# Designing an antibody Fv against an MPN domain-containing protein

Target, an MPN domain-containing protein from Morganellaceae: MKQQIHEVREYLSQQLYRTEQLSSPKDTEDFLAVHLGDKEQEVFAVIFLNGQNQVIQYAEMFNGTINYTSIFPREIAKLGLKLNAANIICAHNHPSGTPTPSESDIAATRTLKETMKLLDITLLDHIIVAGGKTVSLAERGLV

Starting Fv, numbered sequentially along each chain: VH: EVQLVESGGGLVQPGGSLRLSCAASGYTYLSEYMHWVRQAPGKGLEWIGGIDLLDGQTIFSPKFKGRFTISADTSKNTAYLQMNSLRAEDTAVYYCARLDRRTKGYYWGQGTLVTVSS VL: DIQMTQSPSSLSASVGDRVTITCRASSSSRYGIFHWYQQKPGKAPKLLIYSASSLQSGVPSRFSGSRSGTDFTLTISSLQPEDFATYYCQQTFGGLTFGQGTKVEIK

A model of the two together, with the target as the first chain:
Amino acid sequence: MKQQIHEVREYLSQQLYRTEQLSSPKDTEDFLAVHLGDKEQEVFAVIFLNGQNQVIQYAEMFNGTINYTSIFPREIAKLGLKLNAANIICAHNHPSGTPTPSESDIAATRTLKETMKLLDITLLDHIIVAGGKTVSLAERGLV
Amino acid sequence: EVQLVESGGGLVQPGGSLRLSCAASGYTYLSEYMHWVRQAPGKGLEWIGGIDLLDGQTIFSPKFKGRFTISADTSKNTAYLQMNSLRAEDTAVYYCARLDRRTKGYYWGQGTLVTVSS
Amino acid sequence: DIQMTQSPSSLSASVGDRVTITCRASSSSRYGIFHWYQQKPGKAPKLLIYSASSLQSGVPSRFSGSRSGTDFTLTISSLQPEDFATYYCQQTFGGLTFGQGTKVEIK
């Protein structure tokens, strides 16, 4: 079992949720690295945030090869509106271990950003998790 | 039109307590996210904390955590700031500010003055 | 934990002058949304520029905002008598953080 992984996930969840707000991009990246780092297939996940930048929910939403034909902005929008989210952070893993954003990743991010903006939901970042490392598309000017 | 109305300010002695209210009325595009911000005479803006009016979940500036309490009455679309053990340095105009989901900026009330003086 | 350093703390200018106010965030702005507010004496702050560069409805076009990395700039292209006020930048990540303010005074 994954007892050590479960304990780390629980600890990181307590740090993320027990604070009244996100405290840093690093806390977010560490949370995502633990939750996505050992996935055998690509998983697309979303952190939904309220207008006070508190985490409402973390959701693993899509599986399999991640690109703009397999990410469904409509499903992200439905959950975001149900949760009354103001902002989101999305993430996915590269099981290959290469954290470099692909052209497909960049295109999907652009589409998601534009779609969420129409609903007054801000996409803050897209984080790629690979080999225990994280890459922020926002830090690279790609969000 | 949207109105945010703060009330409950006034003169209070050191060690005293006050409860401020912020009620919203009018246009519905403002979100349920509300914050308290204060401004001491001649000073800048200082964030105290905020609340989601729908579920009562709060956040606080580290400076104010444990000092003040924020609560809400969701049926009245109203947030409250409970201030206890007041000190002279708490003298300020207290504003409520409510998130506009479209701009992610804040619409502000007119403020209520709290004076802590012997 | 984002700090906002605003400069200058005050400036004197004449009607018609071009005025520039800067604000620097201490760390990455990727999670923060940045705004500019105007505050006149005895009044509440009023939103001028949202999301770094977008003009709020009803605000004159002489106001503009721009961003370069973690540096944010408010520009008034031709100062008018009603523009003498204090200006604040704001970011929203980790709570609300305000710059210290810039008082624009008549020369």

All structures and outcomes here are computed; none is measured.

## Loops H1 and H3

How is binding affected by heavy p.Tyr33Arg? The model cannot reliably place the starting design, so this CDR-H1 tyrosine has no known partners.

Prediction: Negatively. Trading an aromatic ring for a flexible, positive side chain leaves the placement uncertain. The starting design remains the current lead.

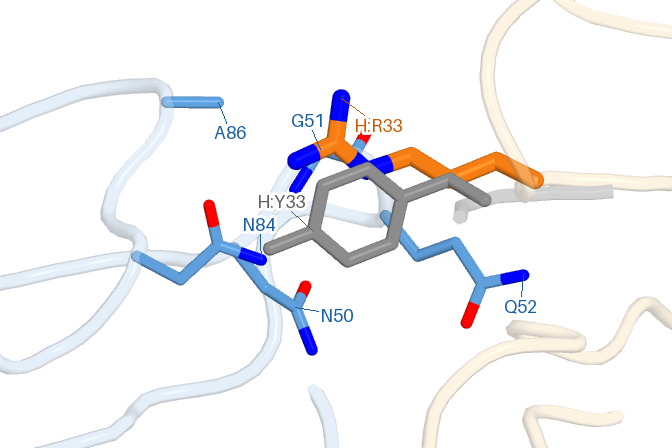
Heavy p.Tyr33Arg, old side chain gray and new orange, with target Asn50, Gly51 and Gln52 in blue. Throughout, dashed lines are the polar contacts of just the one model drawn; the text counts only contacts that most of the models share.

Weaker or stronger: the binder with heavy p.Arg101Val? The CDR-H3 arginine's contacts are unresolved.

Prediction: Weaker. Valine gives up charge, reach and side-chain hydrogen bonding, though no dependable complex shows which matters.

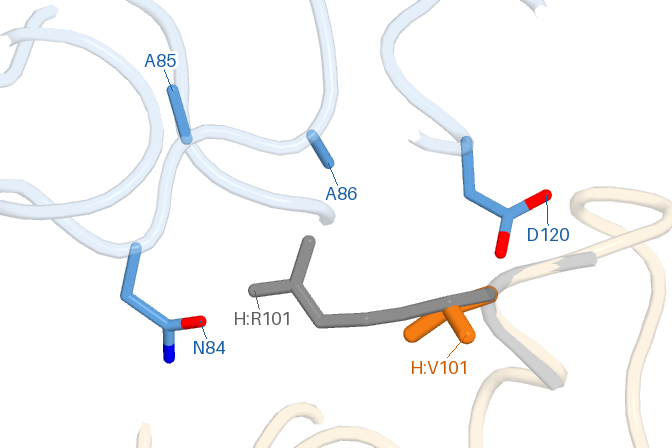
Heavy p.Arg101Val with target Asn84, Ala85 and Ala86.

## Loops H2 and L1

Suppose heavy p.Gly50Asn + heavy p.Asp52Asn + light p.Tyr31Ser were present. Would this Fv bind more poorly? The first two sit in CDR-H2, the third in CDR-L1, all without established partners.

Prediction: Yes, more poorly. The variant fills a glycine site, neutralizes an acid and removes a ring. It stays unplaced, and the effects cannot be separated.

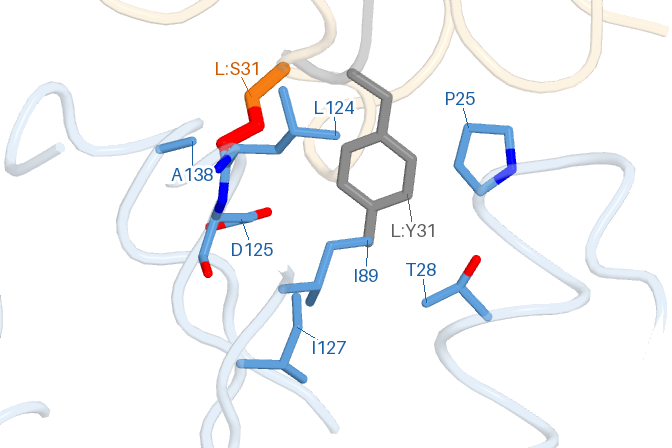
Light p.Tyr31Ser with target Pro25, Ile89, Leu124 and Asp125.

Determine whether binding rises after light p.Tyr31Lys. What the tyrosine touches is still unknown.

Prediction: No, it falls. No reliable docking emerges, but this lone swap suggests that a charged, flexible chain substitutes badly for the ring.

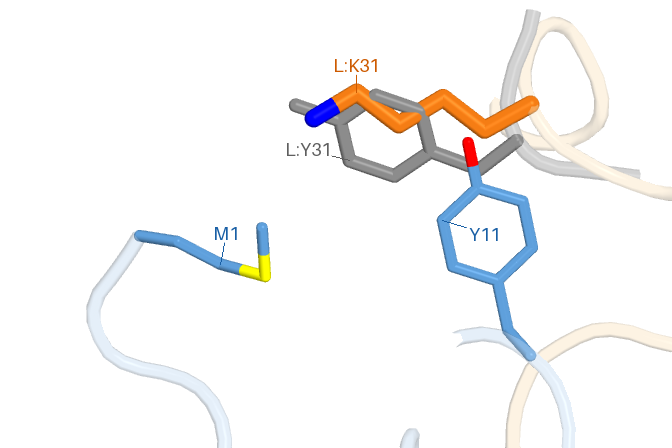
Light p.Tyr31Lys with target Met1 and Tyr11, the old binder laid onto the new pose.

## Loop H3 and the surrounding loops

Give a verdict on heavy p.Tyr33Leu + heavy p.Arg102Phe + light p.Arg30Ser: tighter, looser or the same? These CDR-H1, H3 and L1 residues have no assignable contacts.

Prediction: Looser. Two positive charges go and the heavy loops become more hydrophobic, but no trustworthy interface appears to explain the decline.

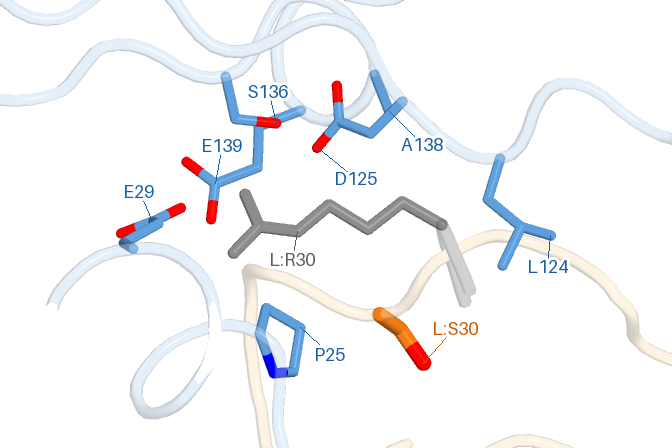
Light p.Arg30Ser with target Glu29, Asp125 and Glu139.

How is binding affected by heavy p.Glu32Asn + heavy p.Arg102Asn + light p.Gly94Ser? The old residues, in CDR-H1, H3 and L3, cannot be located against the target.

Prediction: Negatively. Two charged side chains become neutral amides and a glycine gains a hydroxyl. Docking stays uncertain, and no single swap can be blamed.

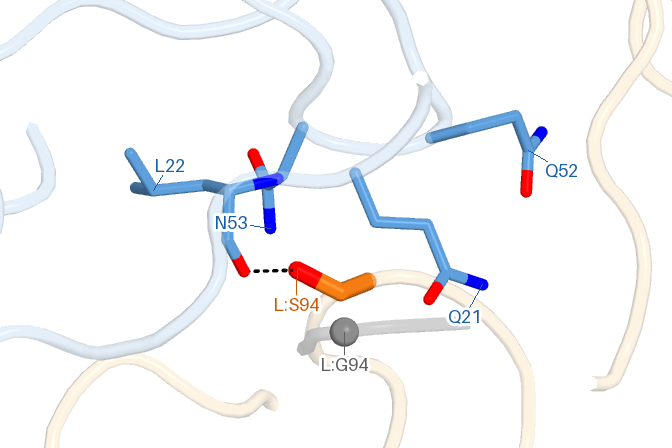
Light p.Gly94Ser with target Gln21 and Leu22.

Weaker or stronger: the binder with heavy p.Ile51His + heavy p.Arg101Ser + heavy p.Lys104Tyr? Neither the CDR-H2 isoleucine nor the two basic CDR-H3 residues has a defined partner.

Prediction: Weaker. Losing two long hydrogen-bond donors may hurt, as may a polar ring at heavy 51; the unsettled model cannot say.

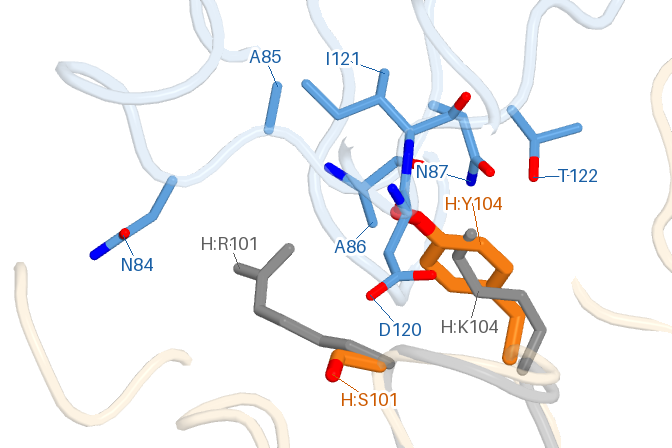
Heavy p.Arg101Ser + p.Lys104Tyr with target Asn84, Ala86, Asp120 and Thr122.

## Individual sites in L1, H2 and H3

Suppose light p.Ile33Ser were present. Would this Fv bind more poorly? The CDR-L1 isoleucine's contacts are undetermined.

Prediction: Yes, more poorly. Serine offers less hydrophobic surface, a plausible cost, although the complex remains unresolved.

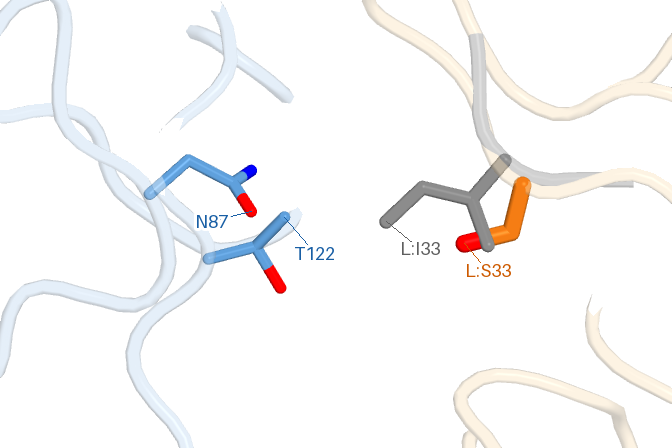
Light p.Ile33Ser with target Asn87 and Thr122.

Determine whether binding rises after heavy p.Gly50Pro. This glycine, at the base of CDR-H2, has no known target neighbors.

Prediction: No, it falls. Contacts offer no explanation, but proline restricts the backbone and removes its amide hydrogen, which could disturb the loop.

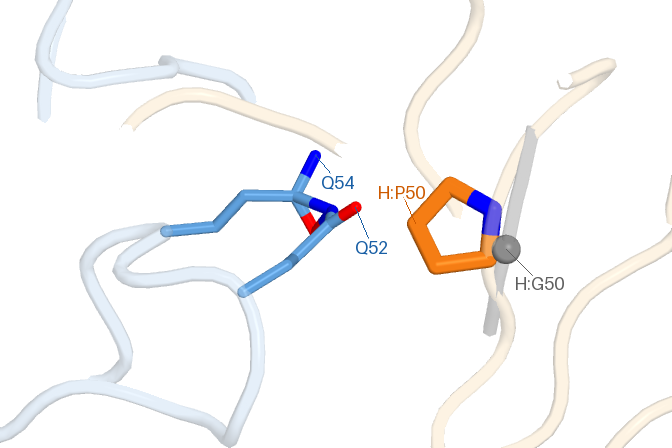
Heavy p.Gly50Pro with target Gln52 and Gln54, the old binder laid onto the new pose.

Give a verdict on heavy p.Ile59His: tighter, looser or the same? What this CDR-H2 isoleucine meets is unclear.

Prediction: Looser. A polar ring may replace branched hydrocarbon poorly here, though neither design docks convincingly.

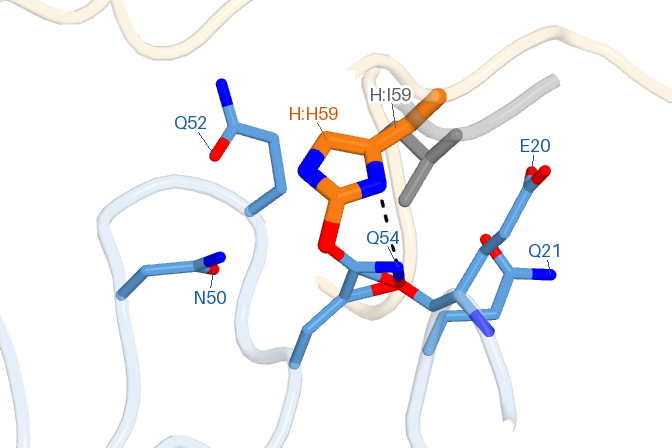
Heavy p.Ile59His with target Glu20, Gln21 and Gln52.

How is binding affected by heavy p.Arg101His? The arginine still has no identifiable partners.

Prediction: Negatively. Placement remains doubtful. Like valine and serine, histidine is shorter and largely uncharged, so reach or charge may matter.

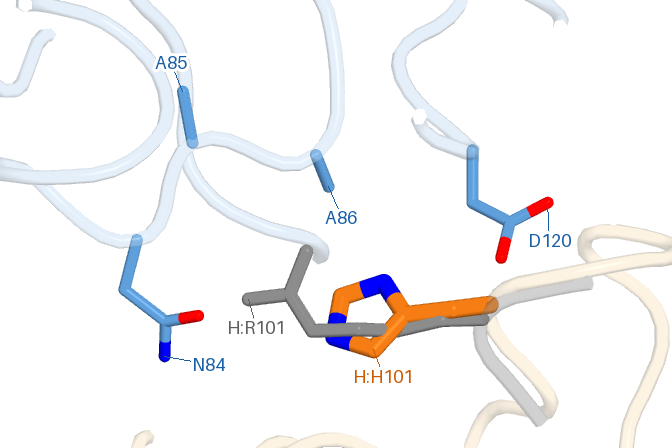
Heavy p.Arg101His with target Asn84, Ala85 and Ala86.

Weaker or stronger: the binder with heavy p.Gly50Met? The glycine's position against the target remains unknown.

Prediction: Weaker. No firm contacts appear. Asparagine (in combination), proline and methionine all fare worse, suggesting that the site needs glycine's small size or flexibility.

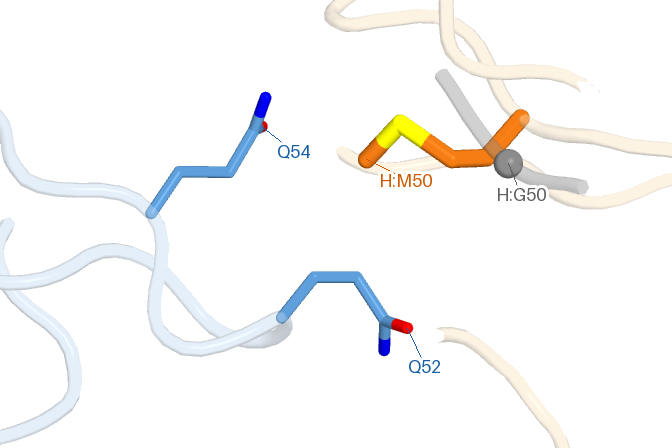
Heavy p.Gly50Met with target Gln52 and Gln54.

## Loops L3, L1 and H3

Suppose light p.Gly94Ser were present alone. Would this Fv bind more poorly? The CDR-L3 glycine has no established contacts.

Prediction: No, better. The Fv now docks credibly, with light Ser94 resting against target Gln21 and hydrogen-bonding to the backbone of target Leu22. The small polar side chain may anchor or steady the loop. Its earlier benefit was apparently masked by heavy p.Glu32Asn + p.Arg102Asn. This variant becomes the current lead.

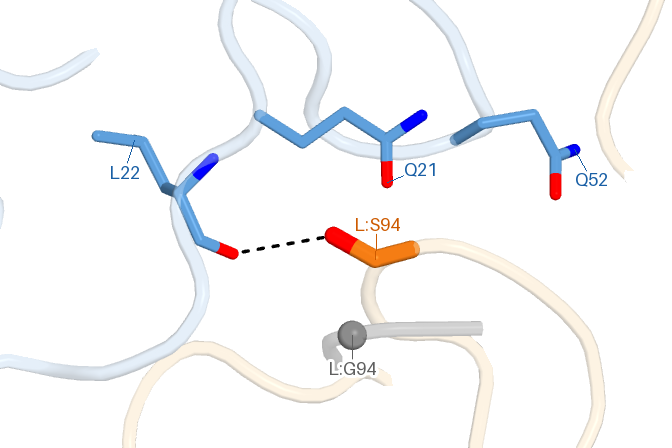
Light p.Gly94Ser with target Gln21, Leu22 and Gln52.

Determine whether binding rises after heavy p.Lys104Asn + heavy p.Tyr106Asn + light p.Tyr31Asn. In CDR-H3, Lys104 lies against target Ala86 and hydrogen-bonds to Thr122 and the backbones of Ala86 and Asp120, while Tyr106 only grazes target Gly51. Light Tyr31 covers target Pro25, Ile89, Leu124 and Asp125, hydrogen-bonding to the last.

Prediction: No, it falls sharply. The model can no longer place the Fv reliably. Asparagine probably lacks both lysine's reach and tyrosine's broad face, though the swaps are not separated. The current lead stays.

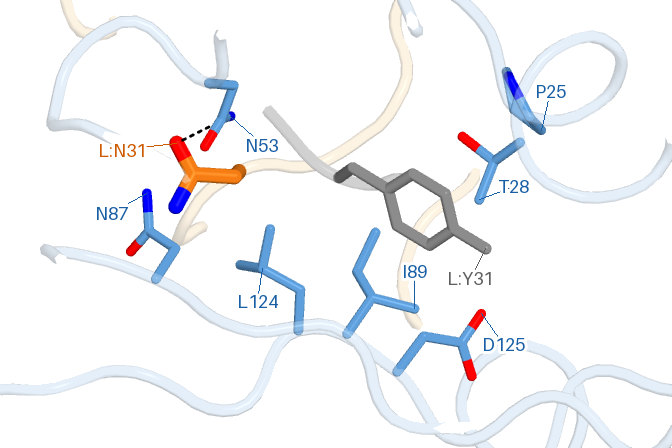
Light p.Tyr31Asn with target Pro25, Ile89, Leu124 and Asp125.

## Loops H1, L1 and H2

Give a verdict on heavy p.Leu30Thr + heavy p.Tyr33Ser + light p.Ile33Phe: tighter, looser or the same? Heavy Leu30, in CDR-H1, has no lasting target contact. Heavy Tyr33 leans on target Asn50 and Gln52, and light Ile33 just brushes target Asn87 and Leu124.

Prediction: Much tighter. Light Phe33 packs against target Asn87, Thr122 and Leu124, heavy Ser33 meets target Gly51 and Gln52, and heavy Thr30 still makes no lasting contact. Target Asn84 trades its hydrogen bond with heavy Glu32 for one with the heavy Ser31 backbone, and gains packing from heavy Leu54. Light Ser94 loses its bond to target Leu22.

Phenylalanine may fill space that isoleucine leaves open, while serine may let the heavy loops settle closer. No swap earns the credit alone, and all three enter the current lead.

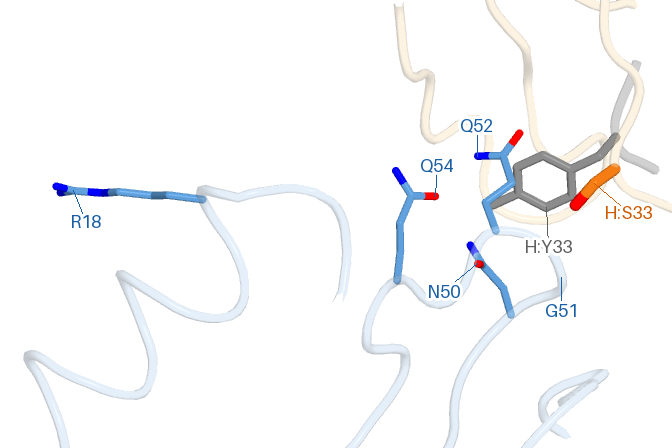
Heavy p.Tyr33Ser with target Asn50, Gly51 and Gln52.

How is binding affected by heavy p.Leu54Phe? This CDR-H2 leucine rests on target Asn84.

Prediction: Positively. Phenylalanine keeps that contact and also reaches target Leu83 at the end of a helix. The added hydrophobic packing likely explains the gain, and the swap is kept.

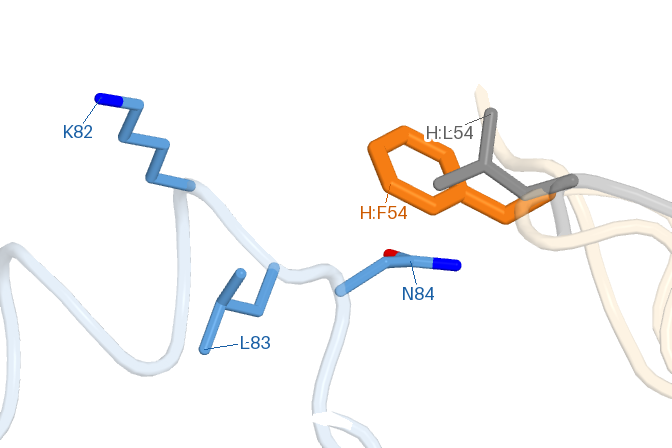
Heavy p.Leu54Phe with target Lys82, Leu83 and Asn84.

## The whole interface

The best design carries heavy p.Leu30Thr + p.Tyr33Ser + p.Leu54Phe and light p.Ile33Phe + p.Gly94Ser. It docks with confidence and is predicted to bind far better than the start.

Its sequence: VH: EVQLVESGGGLVQPGGSLRLSCAASGYTYTSESMHWVRQAPGKGLEWIGGIDLFDGQTIFSPKFKGRFTISADTSKNTAYLQMNSLRAEDTAVYYCARLDRRTKGYYWGQGTLVTVSS VL: DIQMTQSPSSLSASVGDRVTITCRASSSSRYGFFHWYQQKPGKAPKLLIYSASSLQSGVPSRFSGSRSGTDFTLTISSLQPEDFATYYCQQTFSGLTFGQGTKVEIK

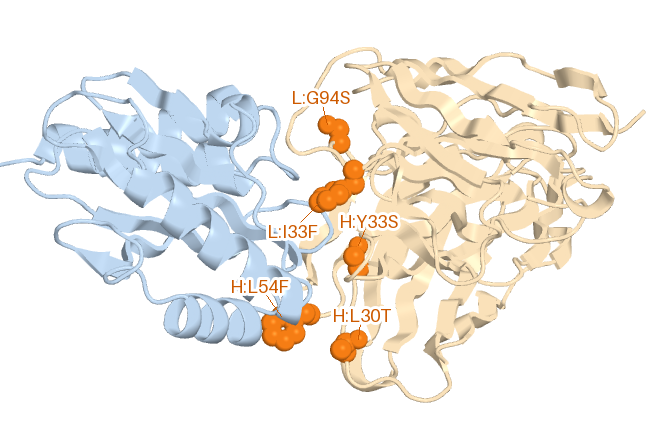
The final complex, target pale blue and binder pale orange, with side chains that differ from the start as orange spheres.

## What this target wants

The predictions favor aromatic rings on the target's hydrophobic patches: light Tyr31 over Pro25, Ile89 and Leu124, light Phe33 beside Leu124, and heavy Phe54 against Leu83. Light Phe93 also lines target Leu22 through Ser24.

They favor long, basic side chains at the polar sites. Light Arg30 forms salt bridges with target Glu29, Asp125 and Glu139. Heavy Arg101 hydrogen-bonds to target Asn84 and Ala85, and heavy Lys104 to target Asp120 and Thr122. Of these, only Arg101 is tested alone.

Around target Asn50 to Val55, the modelled fit relies on CDR-H2 hydrogen bonds, many through backbone, with heavy Ser33 and the hydrophobic heavy Ile59 against target Gln52. Small residues suit heavy 50 (glycine) and light 94 (serine), although the latter's hydrogen bond does not persist.

The predictions argue against replacing heavy Gly50, shortening the basic side chains, removing the ring at light 31, or putting polar residues at light 33 and heavy 59. Much of that caution comes from designs the model cannot place firmly, so its structural reasons remain inferences.